# A nanobody against a DUF1540 domain-containing protein

The target is a DUF1540 domain-containing protein from an unclassified Actinoplanes.

Target sequence: MTQMMAMPRVQTCTVSGCGYNHDGCTAFAITIGRASSACDTFIDTADKGGMGQAEAQVGACKRAECVHNTELECHAPSIAVGAGLDRADCLTFEAR

Starting nanobody, numbered sequentially along the chain: EVQLVESGGGLVQAGGSLRLSCVASGISVETNILAWYRQPPGNERDWVATIYEKNLRYADSVKGRFTVSRDNAKNTLYLQMNSLEPEDTATYYCWDDNSKIWGQGTLVTVSS

Predicted complex (target, then binder):
Amino acid sequence: MTQMMAMPRVQTCTVSGCGYNHDGCTAFAITIGRASSACDTFIDTADKGGMGQAEAQVGACKRAECVHNTELECHAPSIAVGAGLDRADCLTFEAR
Amino acid sequence: EVQLVESGGGLVQAGGSLRLSCVASGISVETNILAWYRQPPGNERDWVATIYEKNLRYADSVKGRFTVSRDNAKNTLYLQMNSLEPEDTATYYCWDDNSKIWGQGTLVTVSS
């Protein structure tokens, strides 16, 4: 079955210590965590992870209070991940 | 060469206000992910606020009292600190998340 996914892209991720970050997030999809809006897919490793291209999408978002969150999915046009409370915060988060 | 130069720190009484500045060169405050951190005496450096495009993020401890902003024409990042408490005493650092460069820091002392 071939279908275009309408999930938001990870436009930028500045977390250089993440095993998925190779000039952007190369994971297939990420999950945004509940407590801090941090990327739950982050992994501090020297191993090279990911799908080879920086085309990661937001597969799920646990932060229900975000204005972009509908049914635990992100509906923003895209997201940015970077410096915040945790190493890999969703900077696009906006409280309702 | 990327440089960040903080200024505006000083001694202030509890309840007072200060505005910190961070003049950037070698990067753009308009396009980069920029943050303020602070290091209380004898403690680790703590995140305070981040600005990226129209998005503003704040630590819970400063929310409602601190405001981050920028002036693109001057390539300068600001931190407006209101209702200061003795617990806000720290060295404040500007951080460019894209280049991973710190400023030298500016000391803020809040007395009771």

All structures and effects on binding described here are computational predictions, and none has been checked by experiment.

## I33F

With I33F in the nanobody's CDR1, predicted affinity falls sharply. Ile33 rests against Thr14 and Leu91 of the target, whereas the phenylalanine mutant has no reliably modeled binding position. Both side chains are hydrophobic, so the likely difficulty is shape: a broad, rigid ring may not fit where a compact branched group does. The starting design remains the current lead.

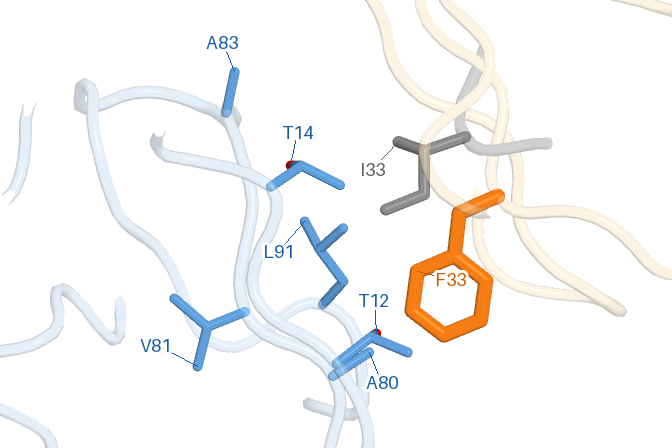
I33F near target Thr14 and Leu91, with the old side chain in gray, the new one in orange and target residues in blue. Only one of the repeated predictions is pictured each time, with dashes for its possible hydrogen bonds; the description keeps to bonds found in a majority of the models.

## D97N

The CDR3 substitution D97N ranks far worse than the current lead. Asp97 lies against the target's Ala83 and hydrogen-bonds to its backbone and to Thr14. With asparagine, no convincing complex emerges. The amide is nearly the same size as the carboxylate, but it removes the charge and replaces an acceptor oxygen with a donor group. The site therefore appears sensitive to chemistry even when shape is preserved.

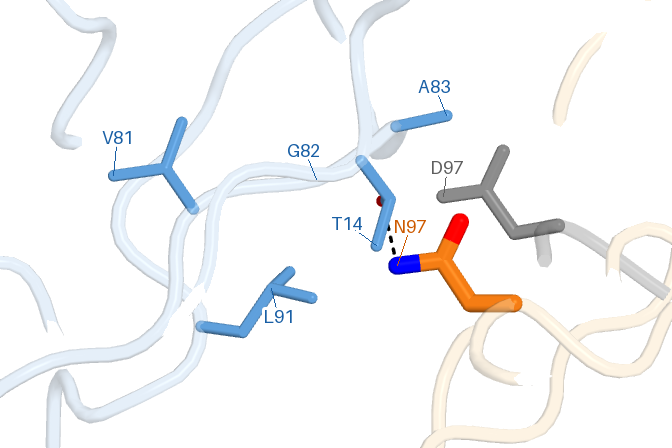
D97N with target Thr14, Gly82 and Ala83.

## R57Q

Predicted affinity rises with R57Q in CDR2. Arg57 hydrogen-bonds to the backbone of target Cys90 and leans on Phe93. Gln57 keeps the Phe93 contact but bonds instead to the backbone at Leu91 and Phe93. Nearby, the nanobody's Asn55 loses its packing against Leu91.

An arginine side chain only donates hydrogen bonds, while a glutamine amide both donates and accepts them. That versatility may suit an exposed stretch of target backbone, which offers both carbonyl and NH groups. This mutant becomes the current lead.

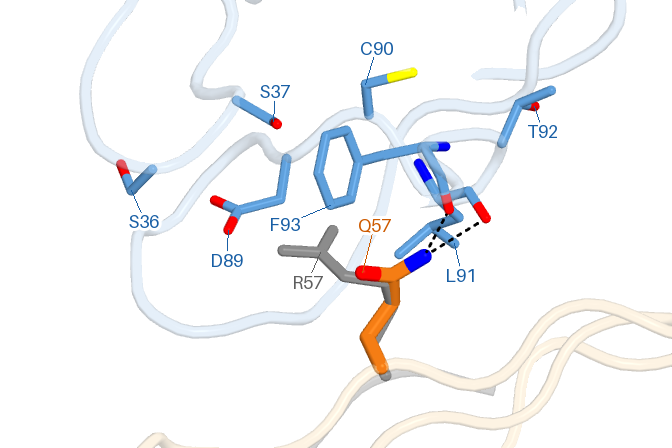
R57Q beside target Cys90, Leu91, Thr92 and Phe93.

## Y52L

Y52L, also in CDR2, is expected to hurt binding severely. Tyr52 meets target Thr12 and Ala80 in the starting complex, but the leucine mutant cannot be placed on the target with confidence. Leucine offers hydrophobic surface without tyrosine's reach, flat face or hydroxyl, and greasiness alone seems insufficient here.

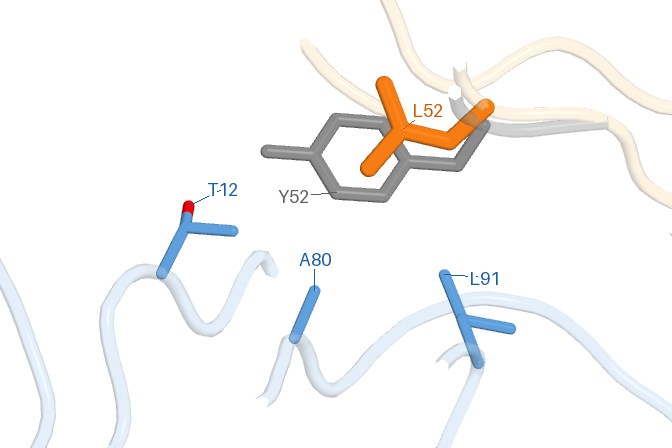
Y52L overlaid on the earlier design's pose, with target Thr12, Ala80 and Leu91.

## D97L

The D97L mutant ranks far below the current lead, and its binding arrangement is unresolved. Leucine branches much as aspartate does, but its side chain cannot hydrogen-bond to target Thr14 or the Ala83 backbone. Covering these polar groups with hydrocarbon would probably leave them without partners.

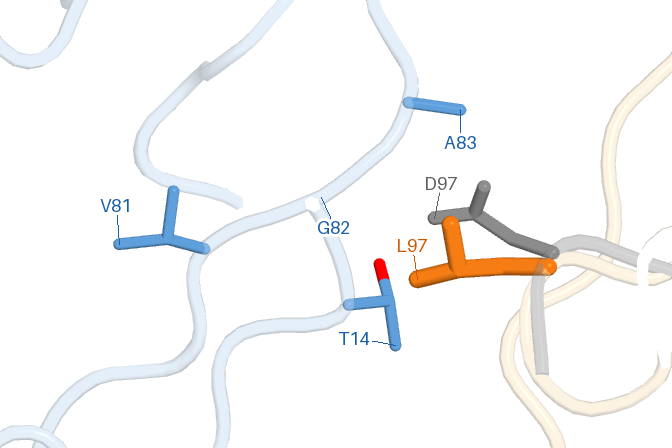
D97L overlaid on the earlier design's pose, near target Thr14 and Ala83.

## T50F

Predicted affinity falls steeply when T50F is introduced into CDR2. Thr50 does double duty, hydrogen-bonding to the backbone of target Ala83 while touching Leu91. The mutant yields no dependable complex. Phenylalanine removes the hydroxyl and adds considerable bulk, and either change could disrupt a close approach to the target backbone.

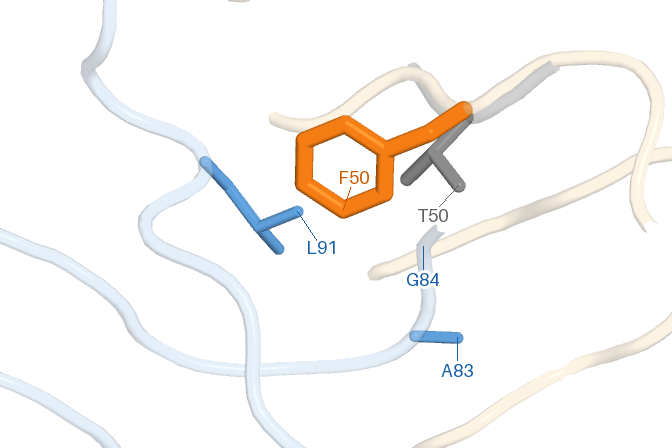
T50F overlaid on the earlier design's pose, with target Ala83, Gly84 and Leu91.

## D97M

D97M is expected to hurt binding badly. The hydrogen bonds from Asp97 to target Thr14 and Ala83 give way to an uncertain binding mode. Methionine is more flexible than leucine and adapts to many nonpolar spaces, but flexibility does not appear to compensate for a missing carboxylate.

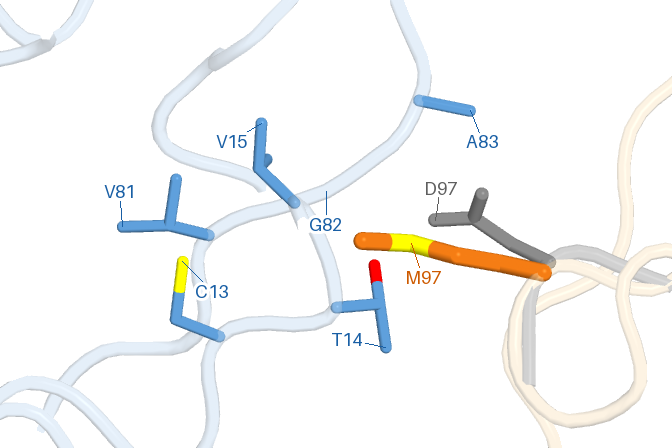
D97M overlaid on the earlier design's pose, among target Thr14, Val15, Gly82 and Ala83.

## Q57Y

With Q57Y, the nanobody ranks much worse. Gln57 bonds to the target backbone at Leu91 and Phe93, and the tyrosine mutant finds no well-defined position on the target. An aromatic partner for Phe93 might look attractive, but a rigid ring is unlikely to reproduce the amide's bonding geometry. Arginine and glutamine both reach this backbone with flexible, polar-tipped chains, which may be the underlying requirement.

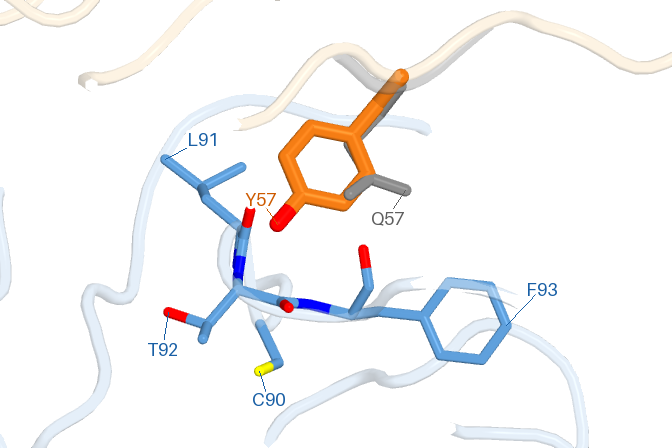
Q57Y overlaid on the earlier design's pose, alongside target Cys90 through Phe93.

## T50L

T50L brings a large fall in predicted affinity and leaves no trustworthy model of the complex. Leucine could in principle preserve Thr50's contact with target Leu91, but it cannot supply the hydrogen bond to Ala83. Like phenylalanine, it is both larger and less polar than threonine, so these mutants do not separate crowding from loss of the hydroxyl.

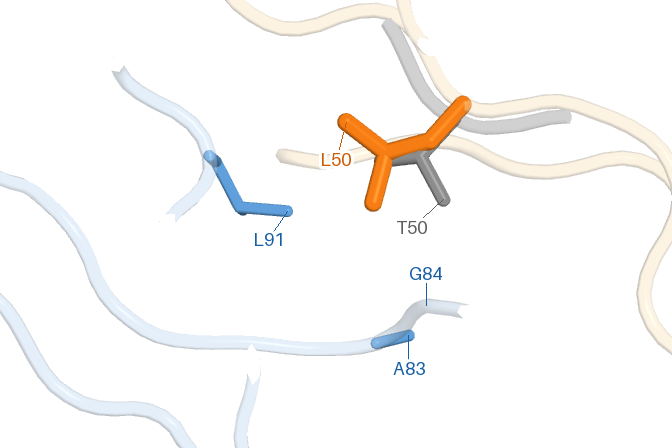
T50L overlaid on the earlier design's pose, near target Ala83, Gly84 and Leu91.

## N55Y

The CDR2 substitution N55Y is expected to help binding. In the current lead, Asn55 only grazes target Leu91, Thr92 and Phe93. Tyr55 settles against Thr92 and Glu94, extending the interface along the stretch that Gln57 engages.

Asparagine contributes little here, so replacing it probably costs little. Tyrosine's long ring can cover more surface, while its hydroxyl is compatible with polar surroundings. The R57Q+N55Y mutant becomes the current lead.

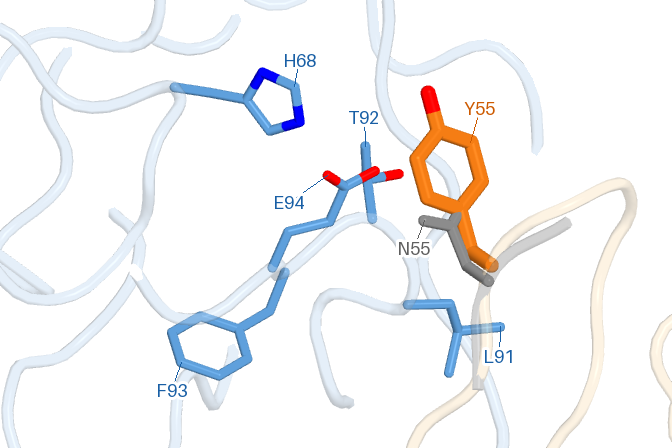
N55Y with target His68, Leu91, Thr92, Phe93 and Glu94.

## Y52S

Y52S ranks far worse than the current lead. Tyr52 now packs against target Ala80, and with serine the modeled complex is no longer reliable. Serine retains a hydroxyl but holds it much closer to the nanobody backbone. Together with the leucine result, this suggests that the ring's size and shape matter, although neither mutant tests the ring without its hydroxyl.

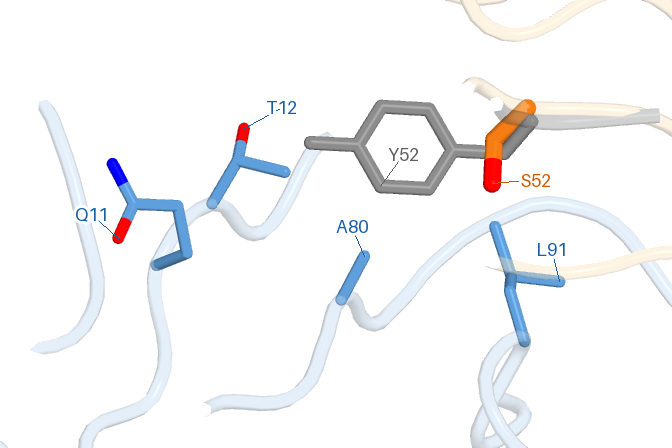
Y52S overlaid on the earlier design's pose, with target Gln11, Thr12, Ala80 and Leu91.

## K100L

Predicted affinity falls a long way with K100L in CDR3. Lys100 hydrogen-bonds to the backbone of target Thr14, the residue that Asp97 also engages. The leucine mutant has no clear docking position. Its shorter, nonpolar side chain lacks the terminal ammonium group, which suggests that lysine's hydrocarbon stem is not its main contribution.

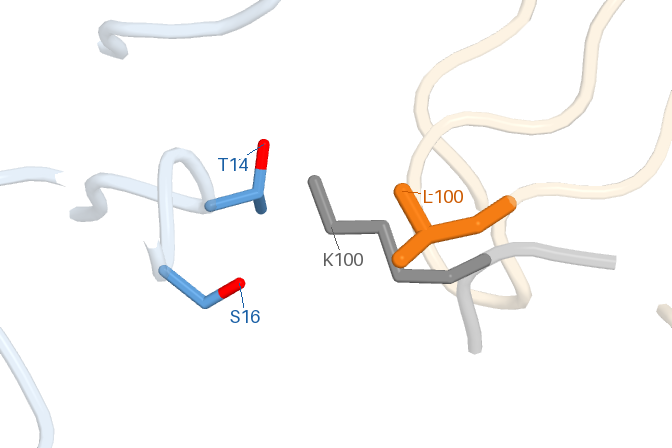
K100L near target Thr14 and Ser16.

## D97R

D97R is expected to hurt greatly, and no credible bound arrangement is found. Arginine can form hydrogen bonds, but it brings a long, positively charged donor to the place where a short, negatively charged acceptor meets target Thr14 and Ala83. Since neutral polar, hydrophobic and basic replacements all fare poorly, the simplest inference is that the site favors aspartate's particular combination of charge and geometry.

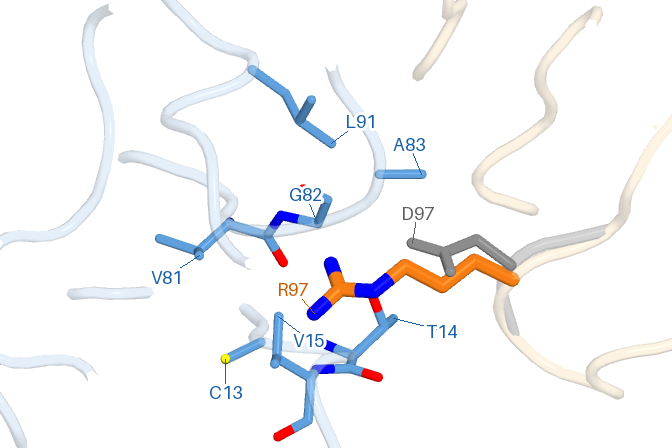
D97R overlaid on the earlier design's pose, among target Thr14, Val81, Gly82, Ala83 and Leu91.

## K100F

The K100F mutant ranks much worse than the current lead. It does produce a modeled complex, in which Phe100 lies against target Ser16 and the hydrogen bond to the Thr14 backbone is gone. A ring beside a small polar residue seems a poor exchange for that bond, so a new contact need not mean a better interface.

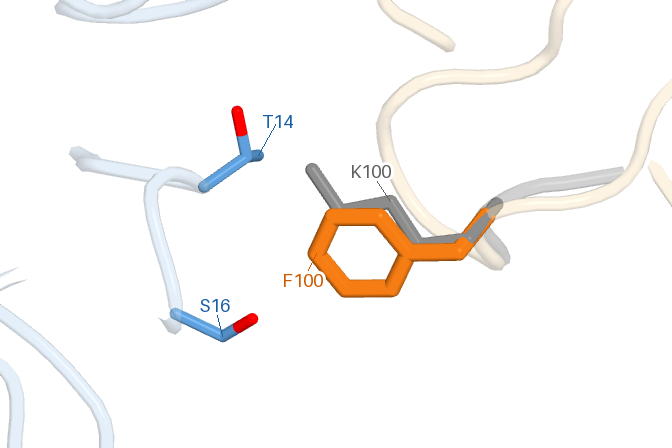
K100F beside target Thr14 and Ser16.

## K100S

With K100S, predicted affinity falls, though less steeply than with leucine or phenylalanine. Ser100 makes no persistent contact with the target and is presumably too short to reach the Thr14 backbone. The nanobody's Asp97 gains packing against Thr14, but this does not offset the loss.

Every replacement for Lys100 gives up its side-chain hydrogen bond. The milder penalty for serine may mean that a small polar group is easier to accommodate here than a bulky hydrophobic one.

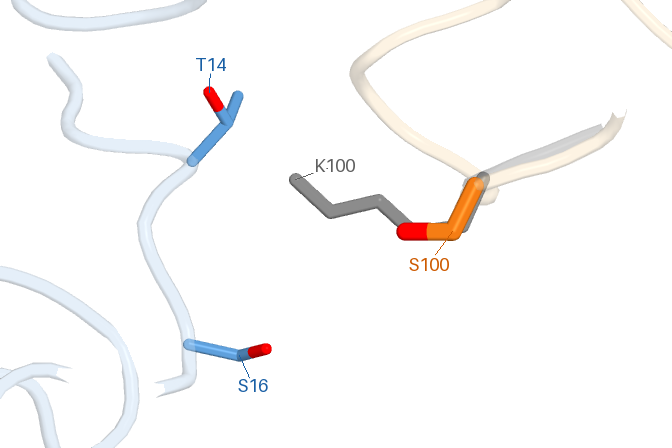
K100S with target Thr14 and Ser16.

## Y55L

Y55L ranks worse than the current lead. Leu55 keeps the contact with target Thr92 and picks up Leu91, but loses Glu94. Tyrosine's advantage over both asparagine and leucine may therefore come from its reach toward Glu94, or from its broad ring. The current lead keeps Tyr55.

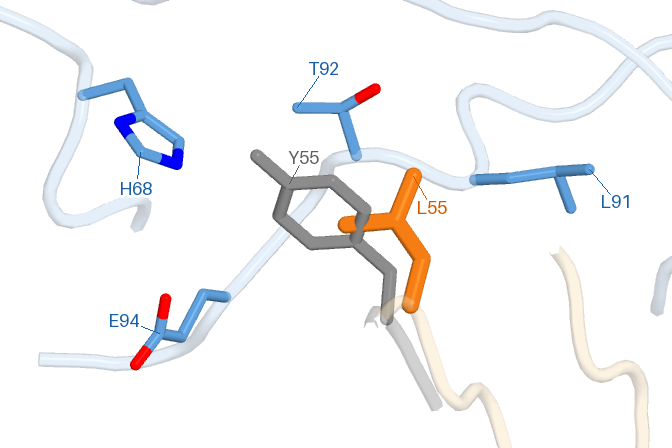
Y55L near target His68, Leu91, Thr92 and Glu94.

## The final design

The best design overall is R57Q+N55Y. It ranks better than the starting nanobody, and its predicted interface carries moderate confidence.

Final sequence: EVQLVESGGGLVQAGGSLRLSCVASGISVETNILAWYRQPPGNERDWVATIYEKYLQYADSVKGRFTVSRDNAKNTLYLQMNSLEPEDTATYYCWDDNSKIWGQGTLVTVSS

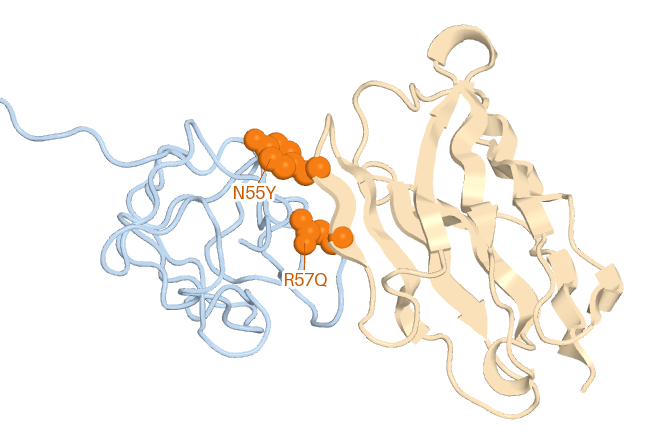
The final complex, with the target in pale blue, the nanobody in pale orange and the substituted side chains, Tyr55 and Gln57, as orange spheres.

## What this target wants from a binder

The nanobody recognizes target loops, and the predictions favor polar side chains that reach their exposed backbone. In CDR3, that means the carboxylate of Asp97 against target Thr14 and Ala83, and a long donor, Lys100, for the Thr14 backbone. In CDR2, it means the small hydroxyl-bearing Thr50 at target Ala83 and the amide of Gln57 at target Leu91 and Phe93.

Around these bonds, the models favor packing of particular shapes: compact Ile33 against target Leu91, aromatic Tyr52 over Ala80, and Tyr55 along Thr92 and Glu94. The nanobody's framework residue Trp47 covers target Gly84 and Leu85, although its importance is not tested by any substitution.

The predictions argue against trading the backbone-binding side chains for hydrophobic ones, neutralizing or reversing the charge at nanobody position 97, placing rings at 33, 50, 57 or 100, and shrinking either interface tyrosine. The modeled gains lie along the target's Leu91 to Glu94 stretch, where an amide engages the backbone and a ring replaces a side chain that made little contact.